A phenylalanine stands out from a loop of the target, a bacterial DUF2169 domain-containing protein, and the starting nanobody gathers around its ring. Every structure and binding effect described here is inferred by computation, not observed.

Target sequence: MKITLTPVYMDAPLVLERAGDVLTLNGTAYDFTPLPEGATLPRAAVGCDWLASDVARVDGALQLTLILPHGGHAPPRTLFPAPVIDPPDGPVPLPPFSTSVPTPATEDDTDGN

Starting nanobody: EVQLVESGGGLVQPGRSLTLSCAASGFTSKYYAMGWYRQAPGKQRELVAAIYGDDTYYADSVKGRFTISRDNAKNSIYLQMNSLRPEDTALYYCALRVFTARGGLYYSYLYWGQGTQVTVSS

Backbone model:
């Protein structure tokens, strides 16, 4: 399984979990087990708001692109994410939504490097 | 349209320094991030350093040796590479991610430069 990530600034984080060919995105499960080798399931047919591509099975492995949500203080590594390749079942680690603690009363949100 | 112009690559001896530069043009958003990737022969492209606002990122293999900096007036970034090693030999790519508002969200687009070769050899 290869999951490509495309950053989008938005208010809500994504919690991603894997169980085989089933992906659970913020508690909603999407089962791609029926997708045959060499076939492509159109993005619109999946009906998943987090999906940024069609879903294909290539060489036995699912390939898809998900939206990677991030906040206004996302670290640079979230803005240049690596693909997630063959993650184990269970929670899928994603780059951080934000690195800074919200501090609206702070006159300077710069803490140095 | 969007253009990234890299410069500063070359052949240097181990232990020496080199500075890469990248100038970005052809976009109007002030919300963007820039970074440096590298790709050695037979290897996958990897993120080396990135900058967004005041925040920086460095790959573990270059921490303490490489420094990314930015000139906001010129939409340019620089990579100061010190204590160069043969394993730093690669084609170095500038990358730009620009955020654009669409339908109430900020989508981003990733742009690449042509690459500049860095070779560290005796």
């Amino acid at each position: 399984m290869k999951i490509t990530l495309t950053p989008v600034y938005m208010d809500a984080p994504l919690v991603l979990e894997r169980a085989g060919d089933v992906l659970t995105l913020n508690g909603t499960a999407y089962d791609f087990t029926p997708l045959p080798e060499g076939a492509t399931l159109p993005r619109a047919a999946v009906g998943c708001d987090w999906l940024a591509s069609d879903v294909a099975r290539v060489d036995g492995a699912l390939q898809l692109t998900l939206i990677l949500p991030h906040g206004g203080h996302a670290p640079p590594r979230t803005l240049f994410p690596a693909p997630v390749i063959d993650p184990p079942d269970g929670p899928v680690p994603l780059p951080p939504f934000s690195t800074s603690v919200p501090t609206p009363a702070t006159e300077d949100d710069t803490d140095g490097n | 349209e969007v253009q990234l112009v890299e410069s500063g690559g070359g052949l240097v001896q181990p232990g020496r320094s080199l500075t890469l530069s990248c100038a970005a043009s052809g976009f109007t958003s002030k919300y963007y991030a820039m970074g440096w990737y590298r790709q050695a022969p037979g290897k996958q492209r990897e993120l080396v350093a990135a900058i967004y606002g005041d925040d920086t990122y460095y790959a573990d293999s270059v921490k303490g040796r490489f420094t990314i900096s930015r000139d906001n007036a010129k939409n340019s970034i620089y990579l100061q590479m010190n204590s160069l090693r043969p394993e730093d030999t690669a084609l170095y790519y500038c990358a730009l991610r620009v955020f654009t508002a669409r339908g109430g969200l900020y989508y981003s687009y990733l742009y690449w430069g042509q690459g500049t070769q860095v070779t560290v050899s005796s």

Numbering runs sequentially along each chain, with no antibody scheme, and residues belong to the binder unless marked as the target's. That ring, target Phe80, meets Ala33, Tyr37, Leu47, Ala50, Ala95, Arg97 and Leu110. CDR2 rests on a helix bearing target Pro76 and Leu79, while CDR3 follows the strand from target Pro7 to Tyr9. Each candidate makes its swaps in the current lead, initially this design.

## Candidate 1

Problem: Would A33Y be a step backward?

Solution: Yes, predicted binding worsens. Ala33 in CDR1 sits against target Leu79 and Phe80, and with tyrosine the binder cannot be placed reliably. A broad, rigid ring probably fits poorly here.

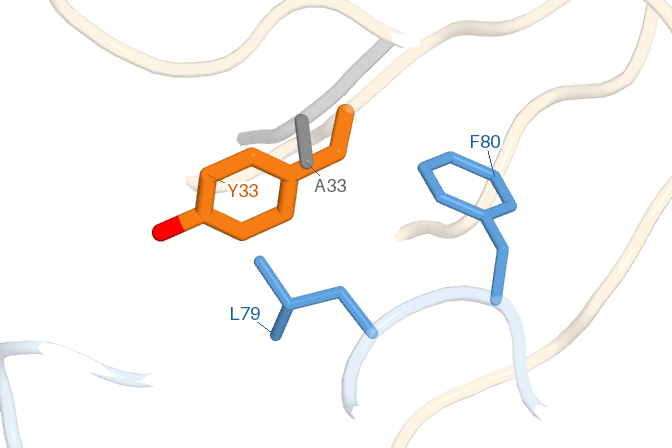
A33Y beside target Leu79 and Phe80, with the old side chain gray, the new one orange and target residues blue. Throughout, dashed lines are the polar contacts of just the one model drawn; the text counts only contacts that most of the models share.

## Candidate 2

Problem: What is the expected effect of D55I+R97M?

Solution: It is expected to diminish binding. Asp55 in CDR2 touches target Pro76, while Arg97 in CDR3 lies against target Pro7, Leu79 and Phe80 and hydrogen-bonds to that leucine's backbone. No dependable pose emerges afterward. Methionine cannot make that bond, but either swap could be responsible.

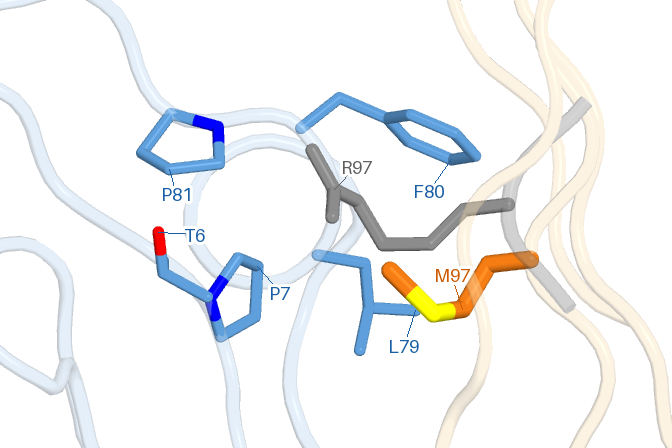
R97M with target Pro7, Leu79 and Phe80.

## Candidate 3

Problem: What happens to binding if we go with R97K?

Solution: It is predicted to weaken. Lysine keeps the positive charge, yet the binder's placement becomes uncertain. Arginine's longer reach and flat guanidinium group may be needed to engage the backbone of target Leu79.

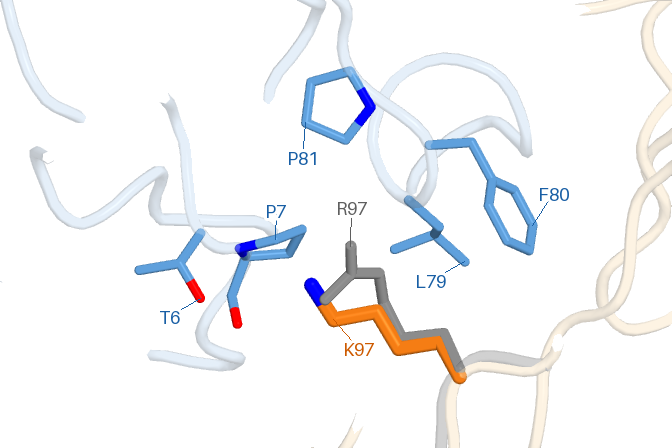
R97K laid onto the earlier pose, near target Pro7, Leu79 and Phe80.

## Candidate 4

Problem: Does Y31F make a better or a worse binder?

Solution: A far better one, by prediction, and it becomes the current lead. Tyr31 in CDR1 has no lasting contact, whereas Phe31 settles against target Tyr9, and Leu105 gains target Met10. Without its hydroxyl, the ring may be easier to bury beside another aromatic.

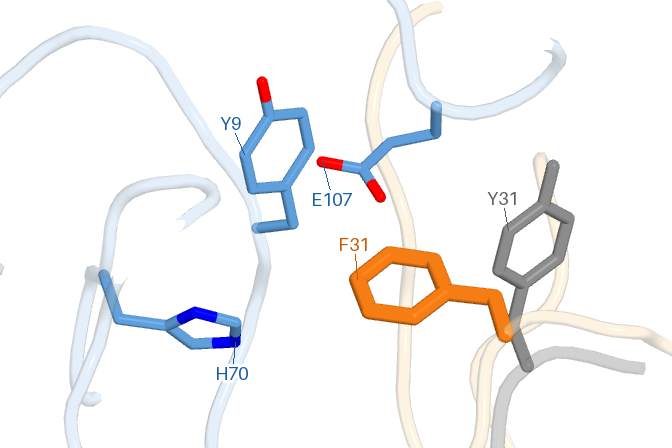
Y31F with target Tyr9, His70 and Glu107.

## Candidate 5

Problem: Would Y106L set this binder back?

Solution: Yes, modelled binding worsens. Like Tyr106, leucine at this CDR3 position touches target Tyr9 and pairs with its backbone, but Leu105 loses target Met10. The aromatic ring may hold this stretch of the loop in a better position.

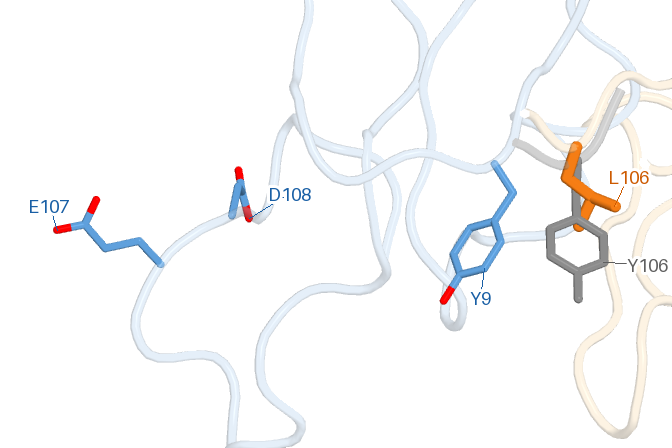
Y106L with target Tyr9, Glu107 and Asp108.

## Candidate 6

Problem: In short, how should Y106R affect binding?

Solution: It is expected to reduce it. Arg106 still touches target Tyr9, but the backbone hydrogen bond goes and the binder shifts. Phe31, Phe99 and Leu105 lose target Tyr9, Pro7 and Val8, respectively. A flexible, charged chain seems a poor substitute for the ring.

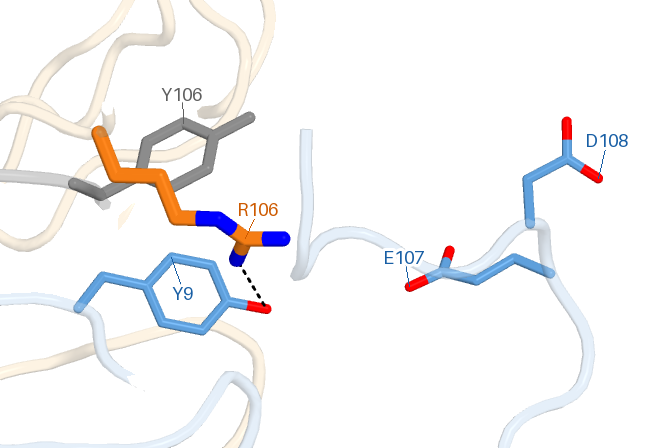
Y106R with target Tyr9, Glu107 and Asp108.

## Candidate 7

Problem: What happens with Y52T+F99Y?

Solution: Predicted binding improves greatly, and both swaps enter the current lead. Thr52 in CDR2 keeps tyrosine's contacts with target Pro76 and Leu79. In CDR3, Tyr99 retains target Pro7 and His70, trades target Leu79 for Tyr9, and adds a hydrogen bond to the histidine. Arg97 stops resting on target Leu79. The new bond is a plausible cause, though this candidate alone cannot separate the swaps.

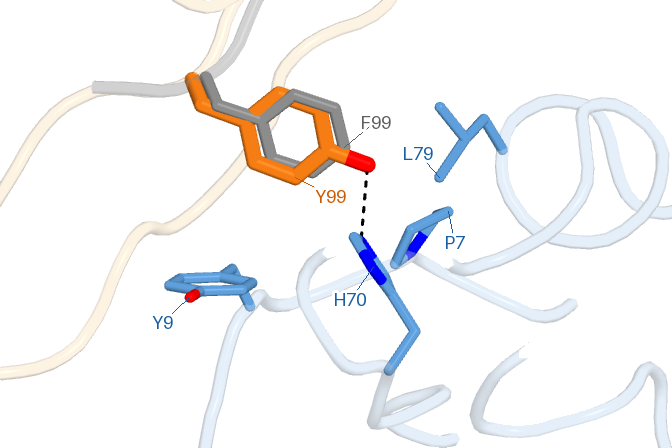
F99Y with target Pro7, Tyr9, His70 and Leu79.

## Candidate 8

Problem: Is the binder better or worse with F31D?

Solution: Worse, as computed. Phe31 leans on target Tyr9, but aspartate finds no stable partner, and Leu105 loses target Met10. A short, charged side chain presumably cannot replace the ring's nonpolar surface.

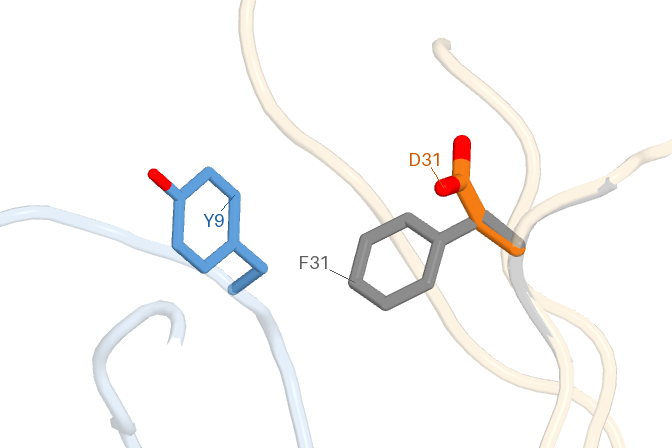
F31D beside target Tyr9.

## Candidate 9

Problem: Would F31V be a step backward?

Solution: Yes, predicted binding declines. Val31 also fails to hold target Tyr9, although Arg97 regains its packing against target Leu79. Hydrophobicity alone appears insufficient without phenylalanine's reach and flat face.

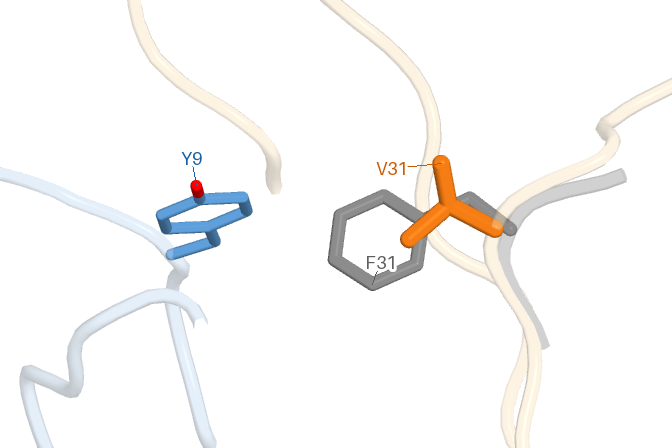
F31V beside target Tyr9.

## Candidate 10

Problem: What effect is expected from T52Y?

Solution: Essentially none is expected, so the current lead keeps Thr52. Either residue covers target Pro76 and Leu79, and with tyrosine Arg97 again rests on that leucine. Since undoing Y52T changes little, the large gain in candidate 7 can be assigned to F99Y.

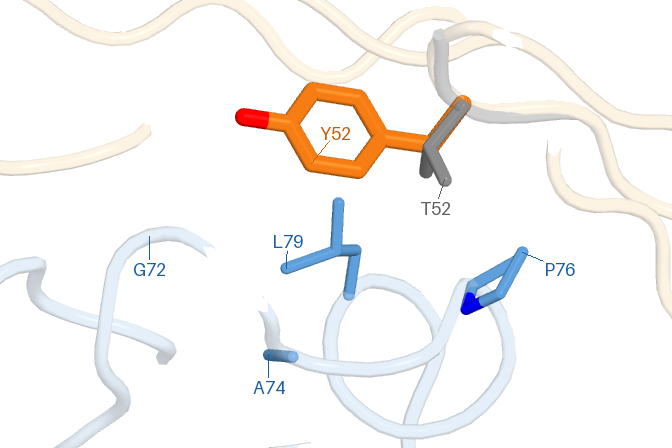
T52Y with target Ala74, Pro76 and Leu79.

## Candidate 11

Problem: What happens to binding with G35Y?

Solution: It gets much weaker in the prediction. Gly35 in CDR1 only grazes target Phe80, and the tyrosine variant has no trustworthy pose. Glycine's lack of a side chain probably leaves room that the target's ring needs.

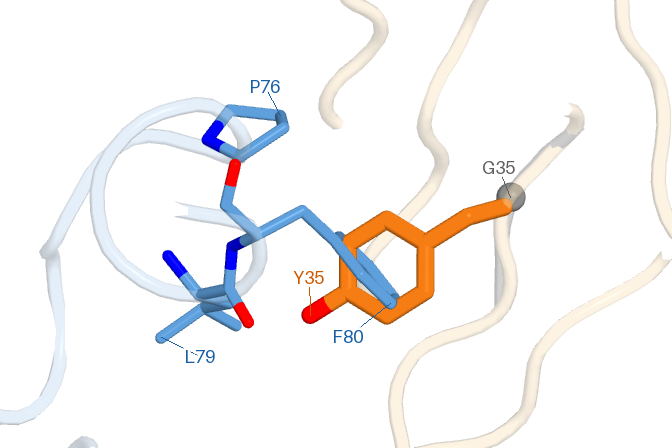
G35Y laid onto the earlier pose, near target Pro76, Leu79 and Phe80.

## Candidate 12

Problem: Does A33K turn this into a better or a worse binder?

Solution: A better one, as modelled, and it becomes the current lead. Lys33 keeps alanine's contacts with target Leu79 and Phe80, touches target Asn113, and hydrogen-bonds to the backbones of target Asp109 and Gly112. Lys30 and Tyr32 also engage this acidic tail. Unlike tyrosine, slender lysine can apparently slip past the hydrophobic patch and offer its amine beyond.

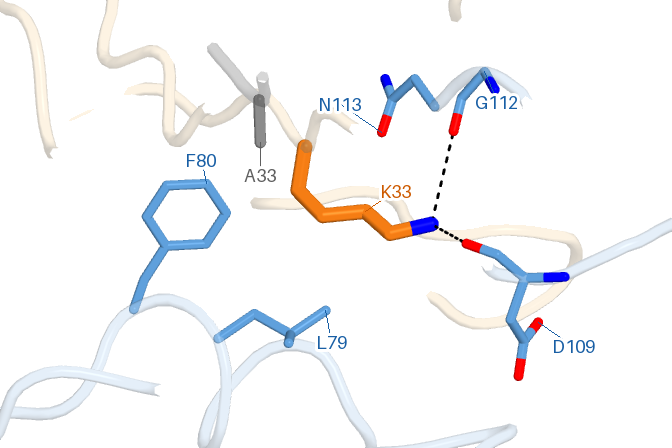
A33K with target Leu79, Phe80, Asp109, Gly112 and Asn113.

## Candidate 13

Problem: Would S108R be a setback?

Solution: Yes, a large predicted one. Ser108 in CDR3 hydrogen-bonds to the backbone of target Pro7, and with arginine the complex has no convincing arrangement. There is probably too little room beside the strand for a long side chain.

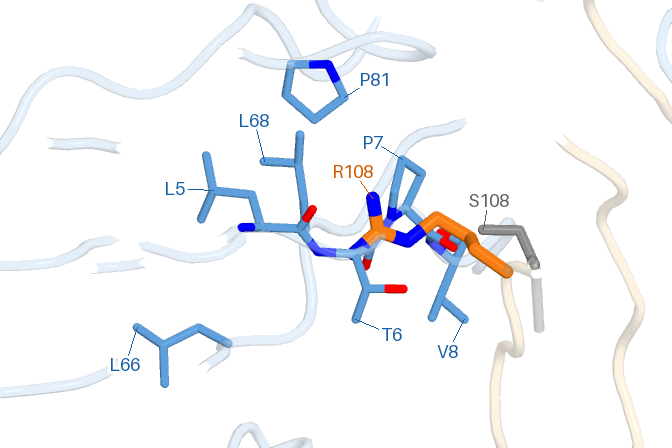
S108R laid onto the earlier pose, near target Thr6, Pro7 and Val8.

## Candidate 14

Problem: Briefly, what should we expect of M34Y?

Solution: It is expected to diminish binding sharply. Met34 in CDR1 hydrogen-bonds through its backbone to target Asn113, whereas Tyr34 merely brushes target Phe80. Lys30 loses target Asp111, and framework Asn72 loses its bond to target Asn113. Because the original contact uses backbone, the ring may act indirectly, by distorting CDR1.

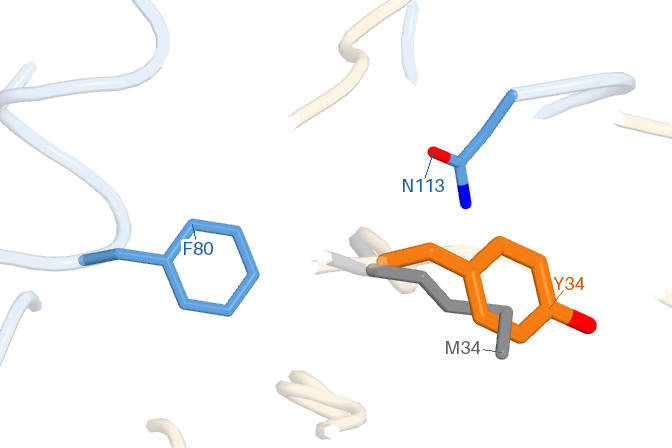
M34Y with target Phe80 and Asn113.

## Candidate 15

Problem: What happens if we go with F31Y+S108K?

Solution: Computed binding gets far weaker. In the current lead, Phe31 meets target Tyr9, Asp109 and Thr110, and Ser108 bonds to target Pro7. The variant cannot be positioned with confidence. One swap reverses an earlier gain and the other resembles S108R, so both may contribute.

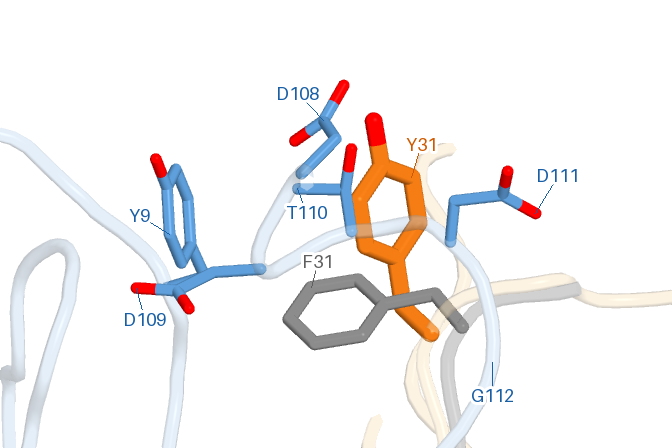
F31Y laid onto the earlier pose, near target Tyr9, Asp109 and Thr110.

## Candidate 16

Problem: Does F31L+Y57K give a better or a worse binder?

Solution: A much worse one, by prediction. The swaps remove the Phe31 ring from target Tyr9 and the tail, and the CDR2 ring of Tyr57 from target Pro76. No reliable pose remains, and the blame cannot be divided between them.

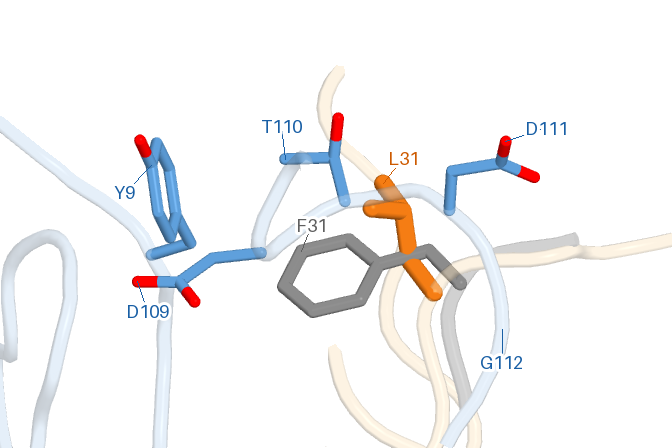
F31L laid onto the earlier pose, near target Tyr9, Asp109 and Thr110.

## Candidate 17

Problem: Would Y99K+Y106M be a step backward?

Solution: Yes, predicted binding worsens greatly. Both tyrosines lie against target Tyr9, and Tyr99 also bonds to target His70. Without them, the binder's position is unresolved. Lost aromatic packing is a likely cause, though neither swap is tested alone.

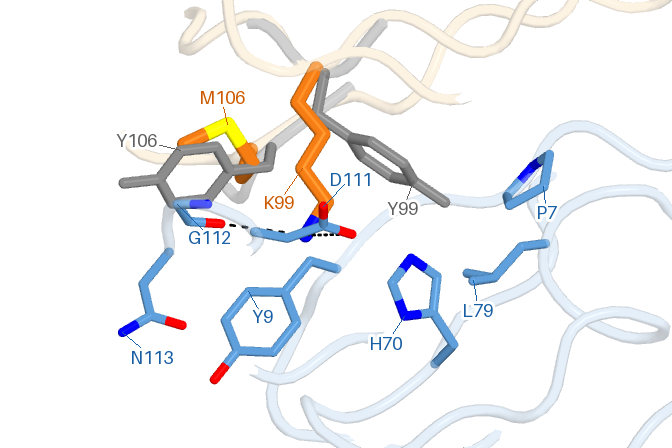
Y99K+Y106M with target Pro7, Tyr9, His70 and Leu79.

## Candidate 18

Problem: What is the expected effect of F31Y+Y107W?

Solution: Binding is expected to fall. In CDR3, Trp107 keeps tyrosine's contact with target Val8 and adds target Ile67. However, Tyr31 holds only target Tyr9, giving up target Asp109 and Thr110, while Lys30 and Tyr32 lose tail contacts too. The restored hydroxyl may displace the tail, but tryptophan's own effect is unknown.

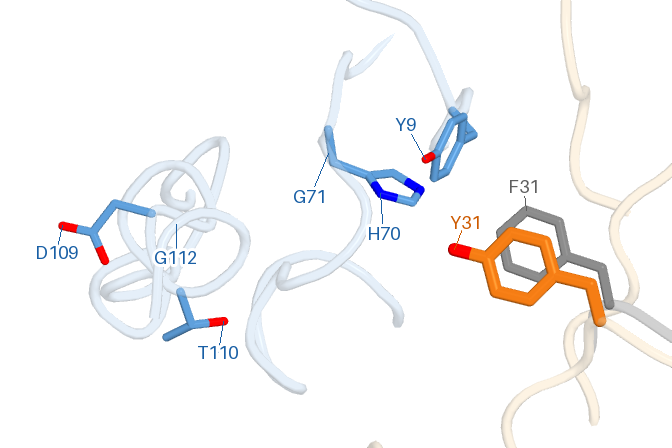
F31Y with target Tyr9, His70, Asp109 and Thr110.

## Candidate 19

Problem: What becomes of binding with Y32H?

Solution: It is predicted to weaken. Tyr32 in CDR1 supports target Gly112 and Asn113, while histidine makes no persistent contact. Hydrogen bonds from Lys30, Lys33 and Met34 to target Gly112, Asp109 and Asn113, respectively, also disappear. The larger ring may steady the tail for its neighbours.

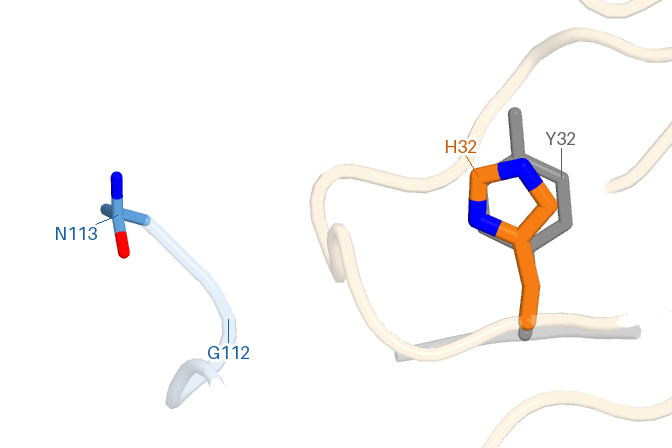
Y32H with target Gly112 and Asn113.

## What this target wants

The best design overall is candidate 12, which carries Y31F+A33K+Y52T+F99Y and is predicted to bind far better than the start, with a confidently modelled interface.

Final nanobody: EVQLVESGGGLVQPGRSLTLSCAASGFTSKFYKMGWYRQAPGKQRELVAAITGDDTYYADSVKGRFTISRDNAKNSIYLQMNSLRPEDTALYYCALRVYTARGGLYYSYLYWGQGTQVTVSS

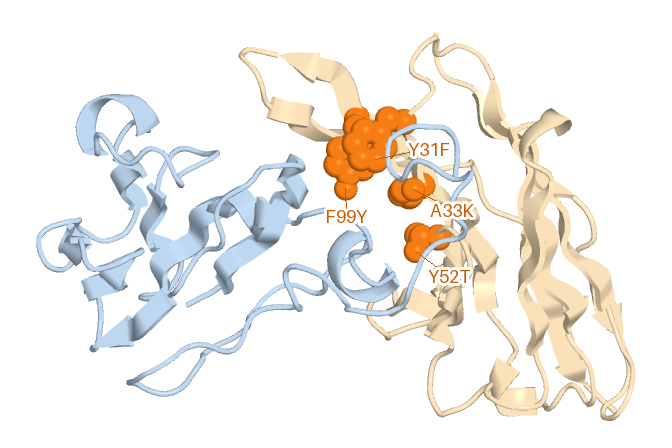
The whole final complex, with the target pale blue, the binder pale orange and side chains that differ from the start as orange spheres.

The predictions favor an uncrowded, largely hydrophobic pocket for target Phe80, lined by Tyr37, Leu47, Ala50 and Leu110, with glycine at 35 and Arg97 bonding to the backbone of target Leu79. Position 52 accepts threonine or tyrosine.

Around target Tyr9 they favor aromatic rings: phenylalanine at 31, tyrosine at 106, and tyrosine at 99 for its bond to target His70. A hydroxyl thus seems to help where it has a partner and to hinder where it has none. Along the same strand, small, polar serine suits position 108.

For the target's acidic tail, they favor flexible lysine at 33, supported by Lys30, Tyr32 and Met34. They disfavor tyrosine at 33, 34 or 35, long basic side chains at 108, smaller residues at 31, leucine or arginine at 106, and even the mild-looking swaps R97K and Y32H.